# A nanobody against a nucleotidyl transferase domain

Near the end of the target chain, a valine in a strand offers its backbone as a hydrogen-bond partner, flanked by two more valines and a neighbouring helix. The target is a polymerase nucleotidyl transferase domain-containing protein from Clostridia, and the binder is a 112-residue nanobody. All structures and shifts in binding described here are computed, and none has been checked by experiment.

Target sequence: MAGTTAQERLTSVLRDFKRGVEEIYGHRLKRIVLYGSHARGDAREDSDVDILLILGDPVNSADERAKLSELILELCLEHDVVLSVLPIGESTYATGKQPFLRNVRREGVVVA

Starting binder: EVQLVESGGGLVQAGGSLRLSCVASGITSSPGTMAWYRQPPGNERDWVATILDSEEFYADSVKGRFTVSRDNAKNTLYLQMNSLEPEDTATYYCWDNGNKIWGQGTLVTVSS

Structure prediction before any mutation:
């Protein structure tokens, strides 16, 4: 019962996040990847929803987070989740060798 | 051991339709998240659609034309492809996120 409710919040927040970033970014939006415990299948009810947002270059993380802040707040309140969004450039995602990016490419669930 | 076998590919004229199937054999520990990817000739594998629980996500290039669905009783993931275009020509692969496995692929060729 509780797991089904948490899953419904996950799917609805992902749907709404995708719609919101499509409006903000248009063609700059390249990929949305769910990672972390929700992607692995071992999330708890209070687990963050971890999202990697891949955007067309150039990407300044602070600028992109500022553009996203109102959307993220609204979604967190509406869906009763903690939404953790990491914006990253398309070239960095494609060529980055750090363990975090390798894990996301291996374990992530693409939703856009 | 879990294996994925895609079928339903073939040659179709532009504007036509195909339905792909991906049958999972063996014992699956989680029926959670599955996806379709495609690899056009000479290009890299690219995301097409994801089914996460009851929510469906689509690449922009296929939205409105393709529908992902599954039948848990048959352990089968489907991709209904309508209004096919030559750009849809590719080998289509099934992905099971829970077991981190790919199918062998099924070739779809769309002629103009």
């Amino acid at each position: 019962m509780a797991g089904t409710t948490a899953q419904e919040r996950l799917t609805s927040v992902l749907r709404d996040f995708k719609r919101g970033v499509e409006e903000i970014y248009g063609h700059r939006l390249k990929r949305i990847v769910l990672y972390g415990s929700h992607a692995r299948g071992d999330a708890r009810e209070d687990s963050d929803v971890d999202i990697l947002l891949i955007l067309g270059d150039p990407v300044n993380s602070a600028d992109e987070r500022a553009k996203l802040s109102e959307l993220i707040l609204e979604l967190c309140l509406e869906h009763d989740v903690v939404l953790s969004v990491l914006p990253i450039g398309e070239s960095t995602y494609a060529t980055g060798k750090q363990p975090f990016l390798r894990n996301v490419r291996r374990e992530g669930v693409v939703v856009a | 051991e879990v294996q994925l076998v895609e079928s339903g590919g073939g040659l179709v004229q532009a504007g036509g339709s195909l339905r792909l199937s991906c049958v999972a054999s063996g014992i699956t520990s989680s029926p959670g998240t599955m996806a379709w990817y495609r690899q056009p000739p000479g290009n890299e594998r690219d995301w097409v659609a994801t089914i996460l629980d009851s929510e469906e996500f689509y690449a922009d290039s296929v939205k409105g034309r393709f529908t992902v669905s599954r039948d848990n009783a048959k352990n089968t993931l489907y991709l209904q492809m309508n209004s096919l275009e030559p750009e849809d020509t590719a080998t289509y692969y099934c992905w099971d996120n829970g077991n981190k496995i790919w199918g062998q692929g099924t070739l779809v060729t769309v002629s103009s």

Numbering runs sequentially along each chain, without an antibody scheme. At the start, binder T33, W47 and T50 meet the target strand from V109 to A112, while binder D53, E55 and F57 face the target helix bearing Q7, T11, L14 and R15. Each design is made from the baseline, the best design so far, and its edits carry forward only if it improves on that baseline.

## CDR2 and the target helix

Does D53->T in CDR2 undermine what the baseline already does well?

Result: Yes, predicted binding weakens. Threonine rests against target Q7 just as aspartate does, but binder E55 stops packing against target R15. The branched side chain may shift the loop.

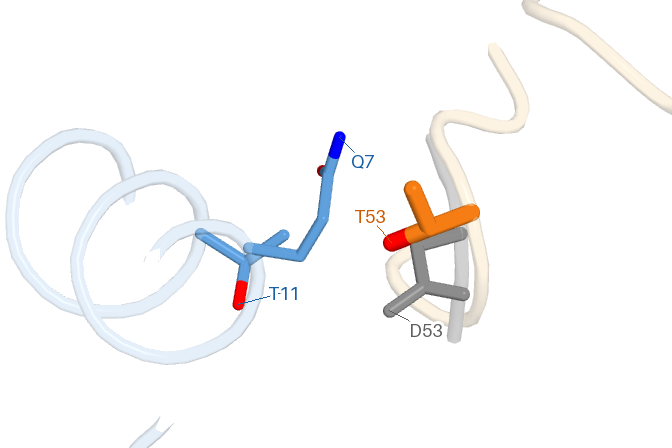
D53->T near target Q7 and T11, with the old side chain gray, the new one orange and target residues blue. These views use one predicted model apiece and draw its polar contacts as dashes; the text follows the consensus of the predictions, so the two can differ.

Is the binder improved by F57->L in CDR2?

Result: It appears not; predicted binding is far worse. The phenylalanine ring spans target L14 on the helix and V111 on the strand. With leucine, no reliable bound arrangement emerges, perhaps because the smaller side chain cannot bridge them.

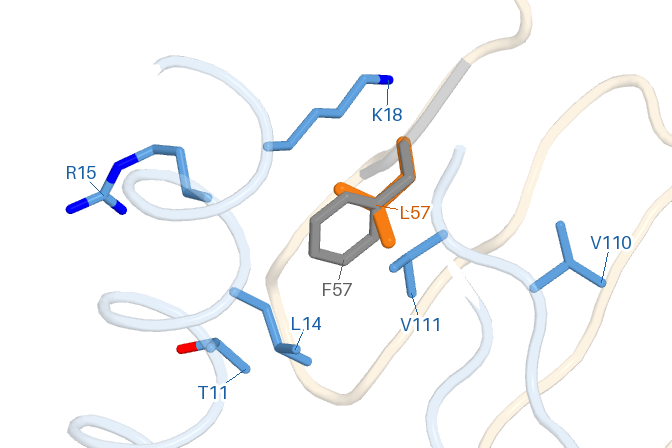
F57->L laid onto the earlier pose, near target L14, R15 and V111.

True or false: L52->M in CDR2 weakens predicted binding.

Result: False, it is predicted to strengthen it. Leucine only grazes a largely hydrophobic patch, whereas methionine settles against target L10, T11 and L14. Its longer, unbranched chain probably reaches further in. M52 joins the baseline.

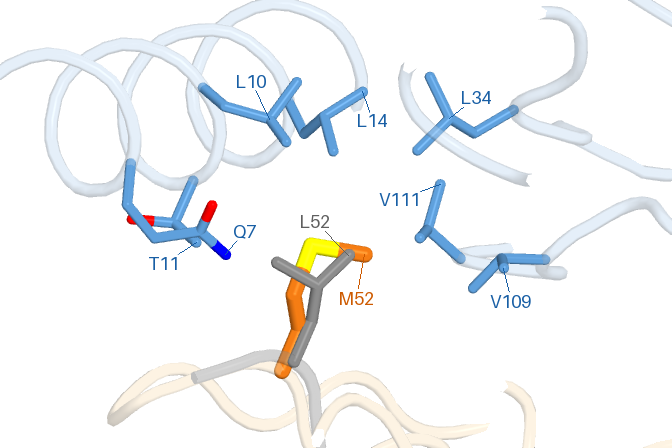
L52->M among target L10, T11, L14 and L34.

## The CDR loops across the site

Would T33->F, T50->E, E55->T and K100->Y together be expected to raise or lower binding relative to the baseline?

Result: Lower it greatly, most likely. In the baseline, binder T33 touches target V109, binder E55 pairs with target R15, and binder T50 and K100 hydrogen-bond to the target backbone. The edited binder cannot be placed with confidence, and no single edit can be blamed.

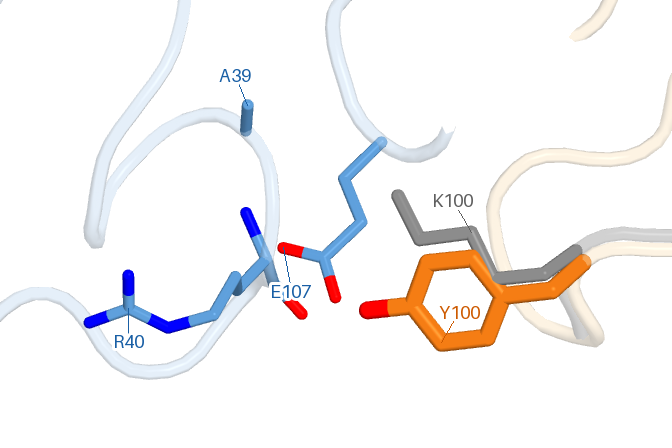
K100->Y laid onto the earlier pose, near target A39, R40 and E107.

Does K100->Y alone, in CDR3, undermine the baseline?

Result: Yes, predicted binding falls sharply. Lysine hydrogen-bonds to the backbone of target A39 and E107, while tyrosine only leans on E107. The rigid ring may fit too poorly to make up for those bonds.

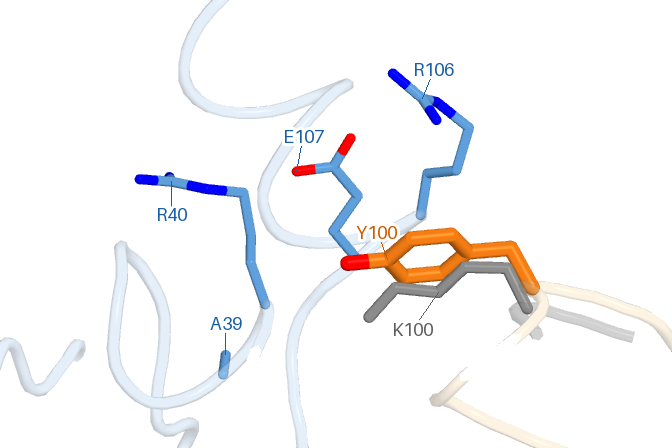
K100->Y beside target A39, R40, R106 and E107.

## CDR2 along the helix face

Is the binder improved by combining D53->E, E55->Y, F57->L and Y58->I?

Result: It appears not; predicted binding is much worse, with no dependable pose. The original residues contact target Q7, T11, L14, R15, K18 and V111. F57->L is damaging by itself and could account for the loss, though the other edits may contribute.

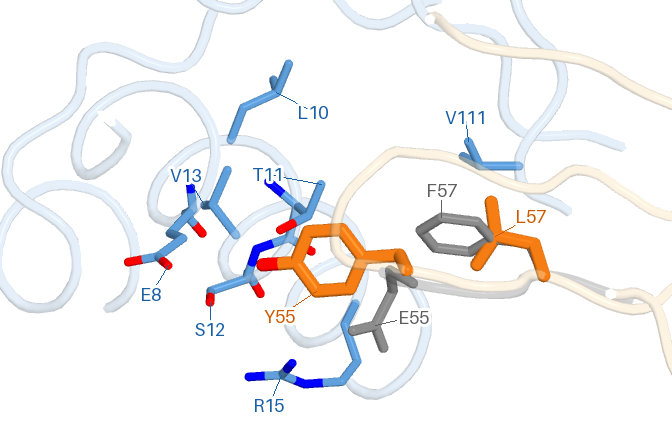
E55->Y and F57->L laid onto the earlier pose, near target T11, R15 and V111.

True or false: D53->Y gives a weaker predicted binder.

Result: False, it gives a stronger one in the prediction. Both residues lie against target Q7, so the contacts alone do not explain the gain. A broad ring plausibly offers the glutamine more surface. Y53 joins M52 in the baseline.

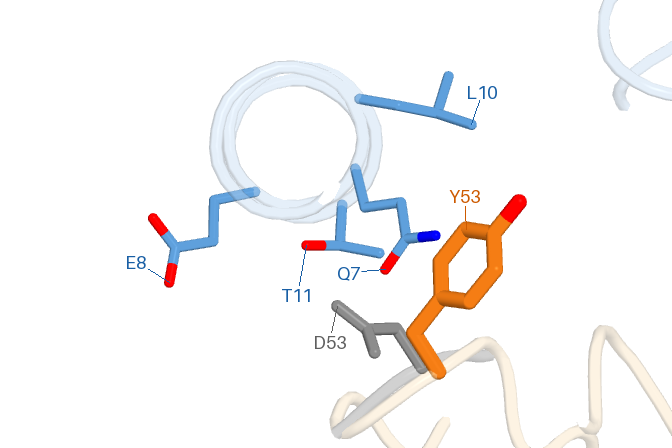
D53->Y beside target Q7, E8, L10 and T11.

Relative to the baseline, would E55->G be expected to raise or lower binding?

Result: Lower it, most likely, and by a lot. Glutamate packs against target T11 and R15 and forms a salt bridge with the arginine, while glycine hardly reaches either. Binder F57 picks up target R15, but binder M52 loses target T11. Having no side chain here may both uncover that threonine and loosen the loop.

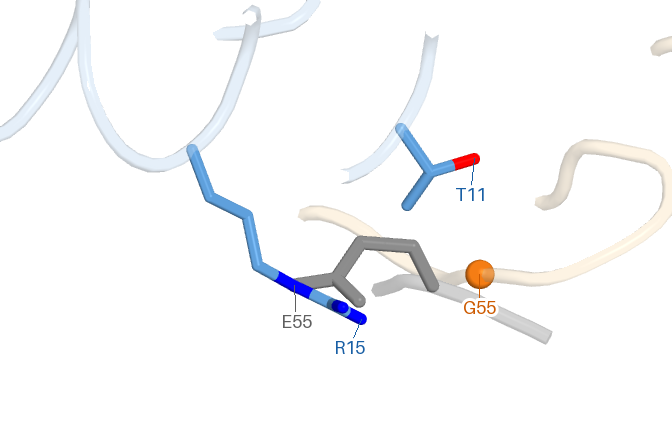
E55->G opposite target T11 and R15.

Does S54->N undermine what the baseline does well?

Result: No, it is predicted to keep pace. Neither serine nor asparagine makes lasting contact with the target, which probably explains the tolerance. The baseline retains S54.

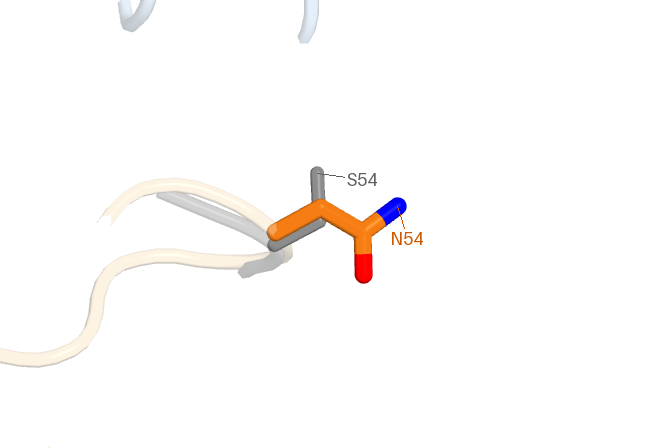
S54->N, with no target residue close enough to be drawn.

Is the binder improved by F57->L now that M52 and Y53 are present?

Result: It appears not; predicted binding again drops steeply. Leucine keeps target V111 but lets go of target L14. Binder M52 and E55 lose their packing against target T11 and R15 respectively, and binder Y58 loses its backbone hydrogen bond to target K18. The ring seems to seat the whole loop along the helix.

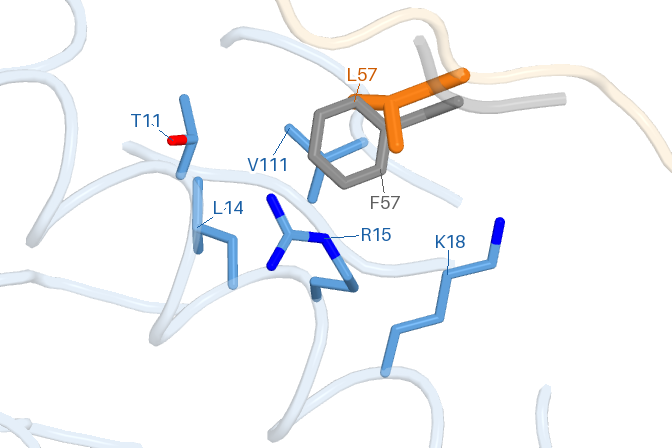
F57->L among target T11, L14, R15, K18 and V111.

## The target strand and its surroundings

True or false: T50->V and M52->P in CDR2, with W95->Y and N97->Y in CDR3, weaken predicted binding.

Result: True, it becomes far weaker, and no convincing complex is predicted. In the baseline, binder T50 and N97 hydrogen-bond to the target backbone, binder M52 meets the helix, and binder W95 and N97 touch target V109. Valine lacks threonine's hydroxyl and proline could distort CDR2, but the effects cannot be separated.

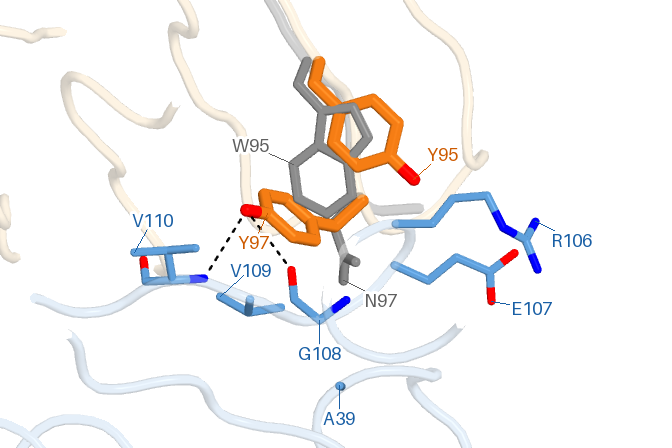
N97->Y and W95->Y near target A39, E107 and V109.

Would T50->Y alone be expected to raise or lower binding?

Result: Most likely lower it, by a wide margin. Threonine hydrogen-bonds to the backbone of target V110, and with tyrosine the binder finds no trustworthy placement. Tyrosine also has a hydroxyl, but carries it on a ring that is probably too large for this spot.

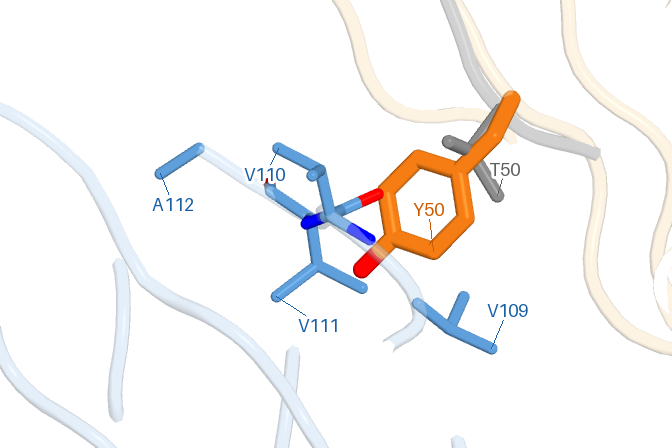
T50->Y laid onto the earlier pose, beside target V109, V110, V111 and A112.

Do T33->I in CDR1, E55->A in CDR2, and N97->Q and K100->L in CDR3 together undermine the baseline?

Result: No, they are predicted to build on it, and all four carry forward. Binder I33 keeps the contact with target V109 using a more hydrophobic side chain. Binder Q97 also stays on that valine, while its hydrogen bond moves from the backbone of target A39 to that of E107. Binder L100 gives up lysine's hydrogen bonds but still rests on target E107, now joined by binder W95.

Binder A55 loses the salt bridge to target R15 yet, unlike glycine, still packs against target T11, and binder F57 gains contact with the arginine. No edit can take sole credit, but the salt bridge and lysine's bonds appear dispensable in this combination.

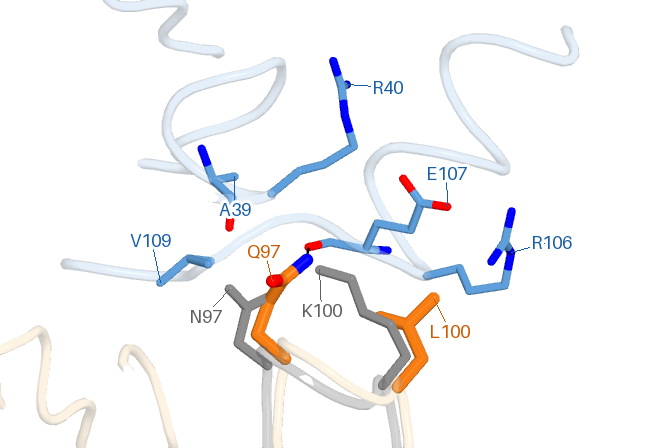
N97->Q and K100->L near target A39, E107 and V109.

## CDR2 from helix to strand

Is the binder improved by Y53->K?

Result: It appears not; predicted binding worsens. Lysine still touches target Q7, but binder M52 loses target L10 and framework residue W47 loses target R31. A flexible, charged chain may steady the binder less well than the ring.

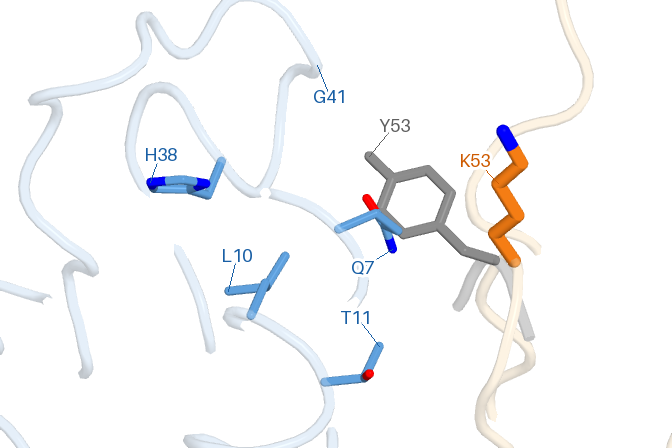
Y53->K near target Q7, L10, T11 and H38.

True or false: Y53->D, restoring the starting residue, weakens predicted binding.

Result: True, the modelled binding is weaker. Contact with target Q7 persists, while binder W47 again parts from target R31. Since side chains of either charge trail tyrosine, ring surface seems the likelier advantage.

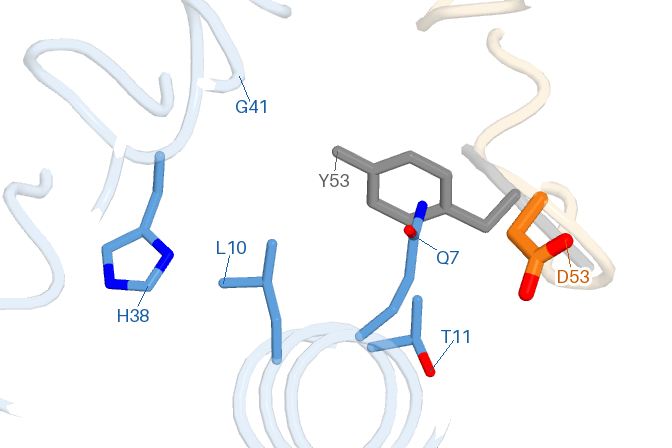
Y53->D near target Q7, L10, T11 and H38.

Would T50->V, M52->S, Y53->T and Y58->Q together be expected to raise or lower binding?

Result: Lower it severely, most likely, with no reliable pose. Baseline M52 now nestles against target L10, T11, L14 and L34, a patch that serine is probably too short and polar to fill. The binder also loses the T50 hydroxyl and two aromatic rings, so the cause stays unresolved.

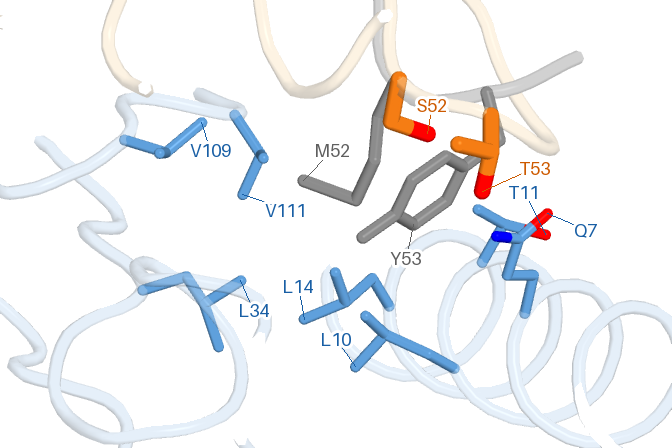
M52->S and Y53->T laid onto the earlier pose, near target Q7, L10, L14 and L34.

Does T50->M undermine what the baseline does well?

Result: Yes, predicted binding declines. Methionine gains packing against target V109 and V111 but forfeits the hydrogen bond to target V110, and binder W47 loses target R31. Hydrophobic contact apparently does not repay the loss of a short polar partner for the strand's backbone.

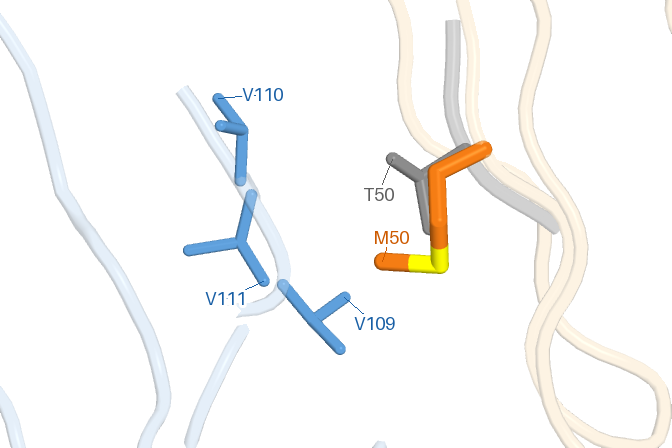
T50->M beside target V109, V110 and V111.

## The whole interface

The best design carries T33->I, L52->M, D53->Y, E55->A, N97->Q and K100->L. It is predicted to bind far better than the starting binder, with a confidently modelled interface.

Final binder: EVQLVESGGGLVQAGGSLRLSCVASGITSSPGIMAWYRQPPGNERDWVATIMYSAEFYADSVKGRFTVSRDNAKNTLYLQMNSLEPEDTATYYCWDQGNLIWGQGTLVTVSS

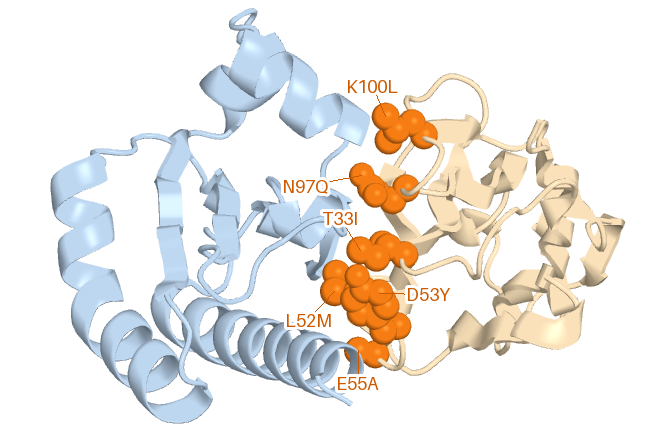
The final complex, with the target pale blue, the binder pale orange and side chains that differ from the start as orange spheres.

The predictions favor a binder whose CDR2 ties the target's helix to its strand. That means a small hydrogen-bonding threonine at 50 for the backbone of target V110, a long hydrophobic methionine at 52, a tyrosine at 53 against target Q7, and a phenylalanine at 57 spanning target L14 and V111. Binder I33, A55, Q97 and L100 are favored as a group, covering target T11, E107 and V109, while binder position 54 accepts either serine or asparagine.

On the binder, the predictions argue against bulky residues at 50, lysine, aspartate or threonine at 53, glycine at 55, leucine at 57 and tyrosine at 100.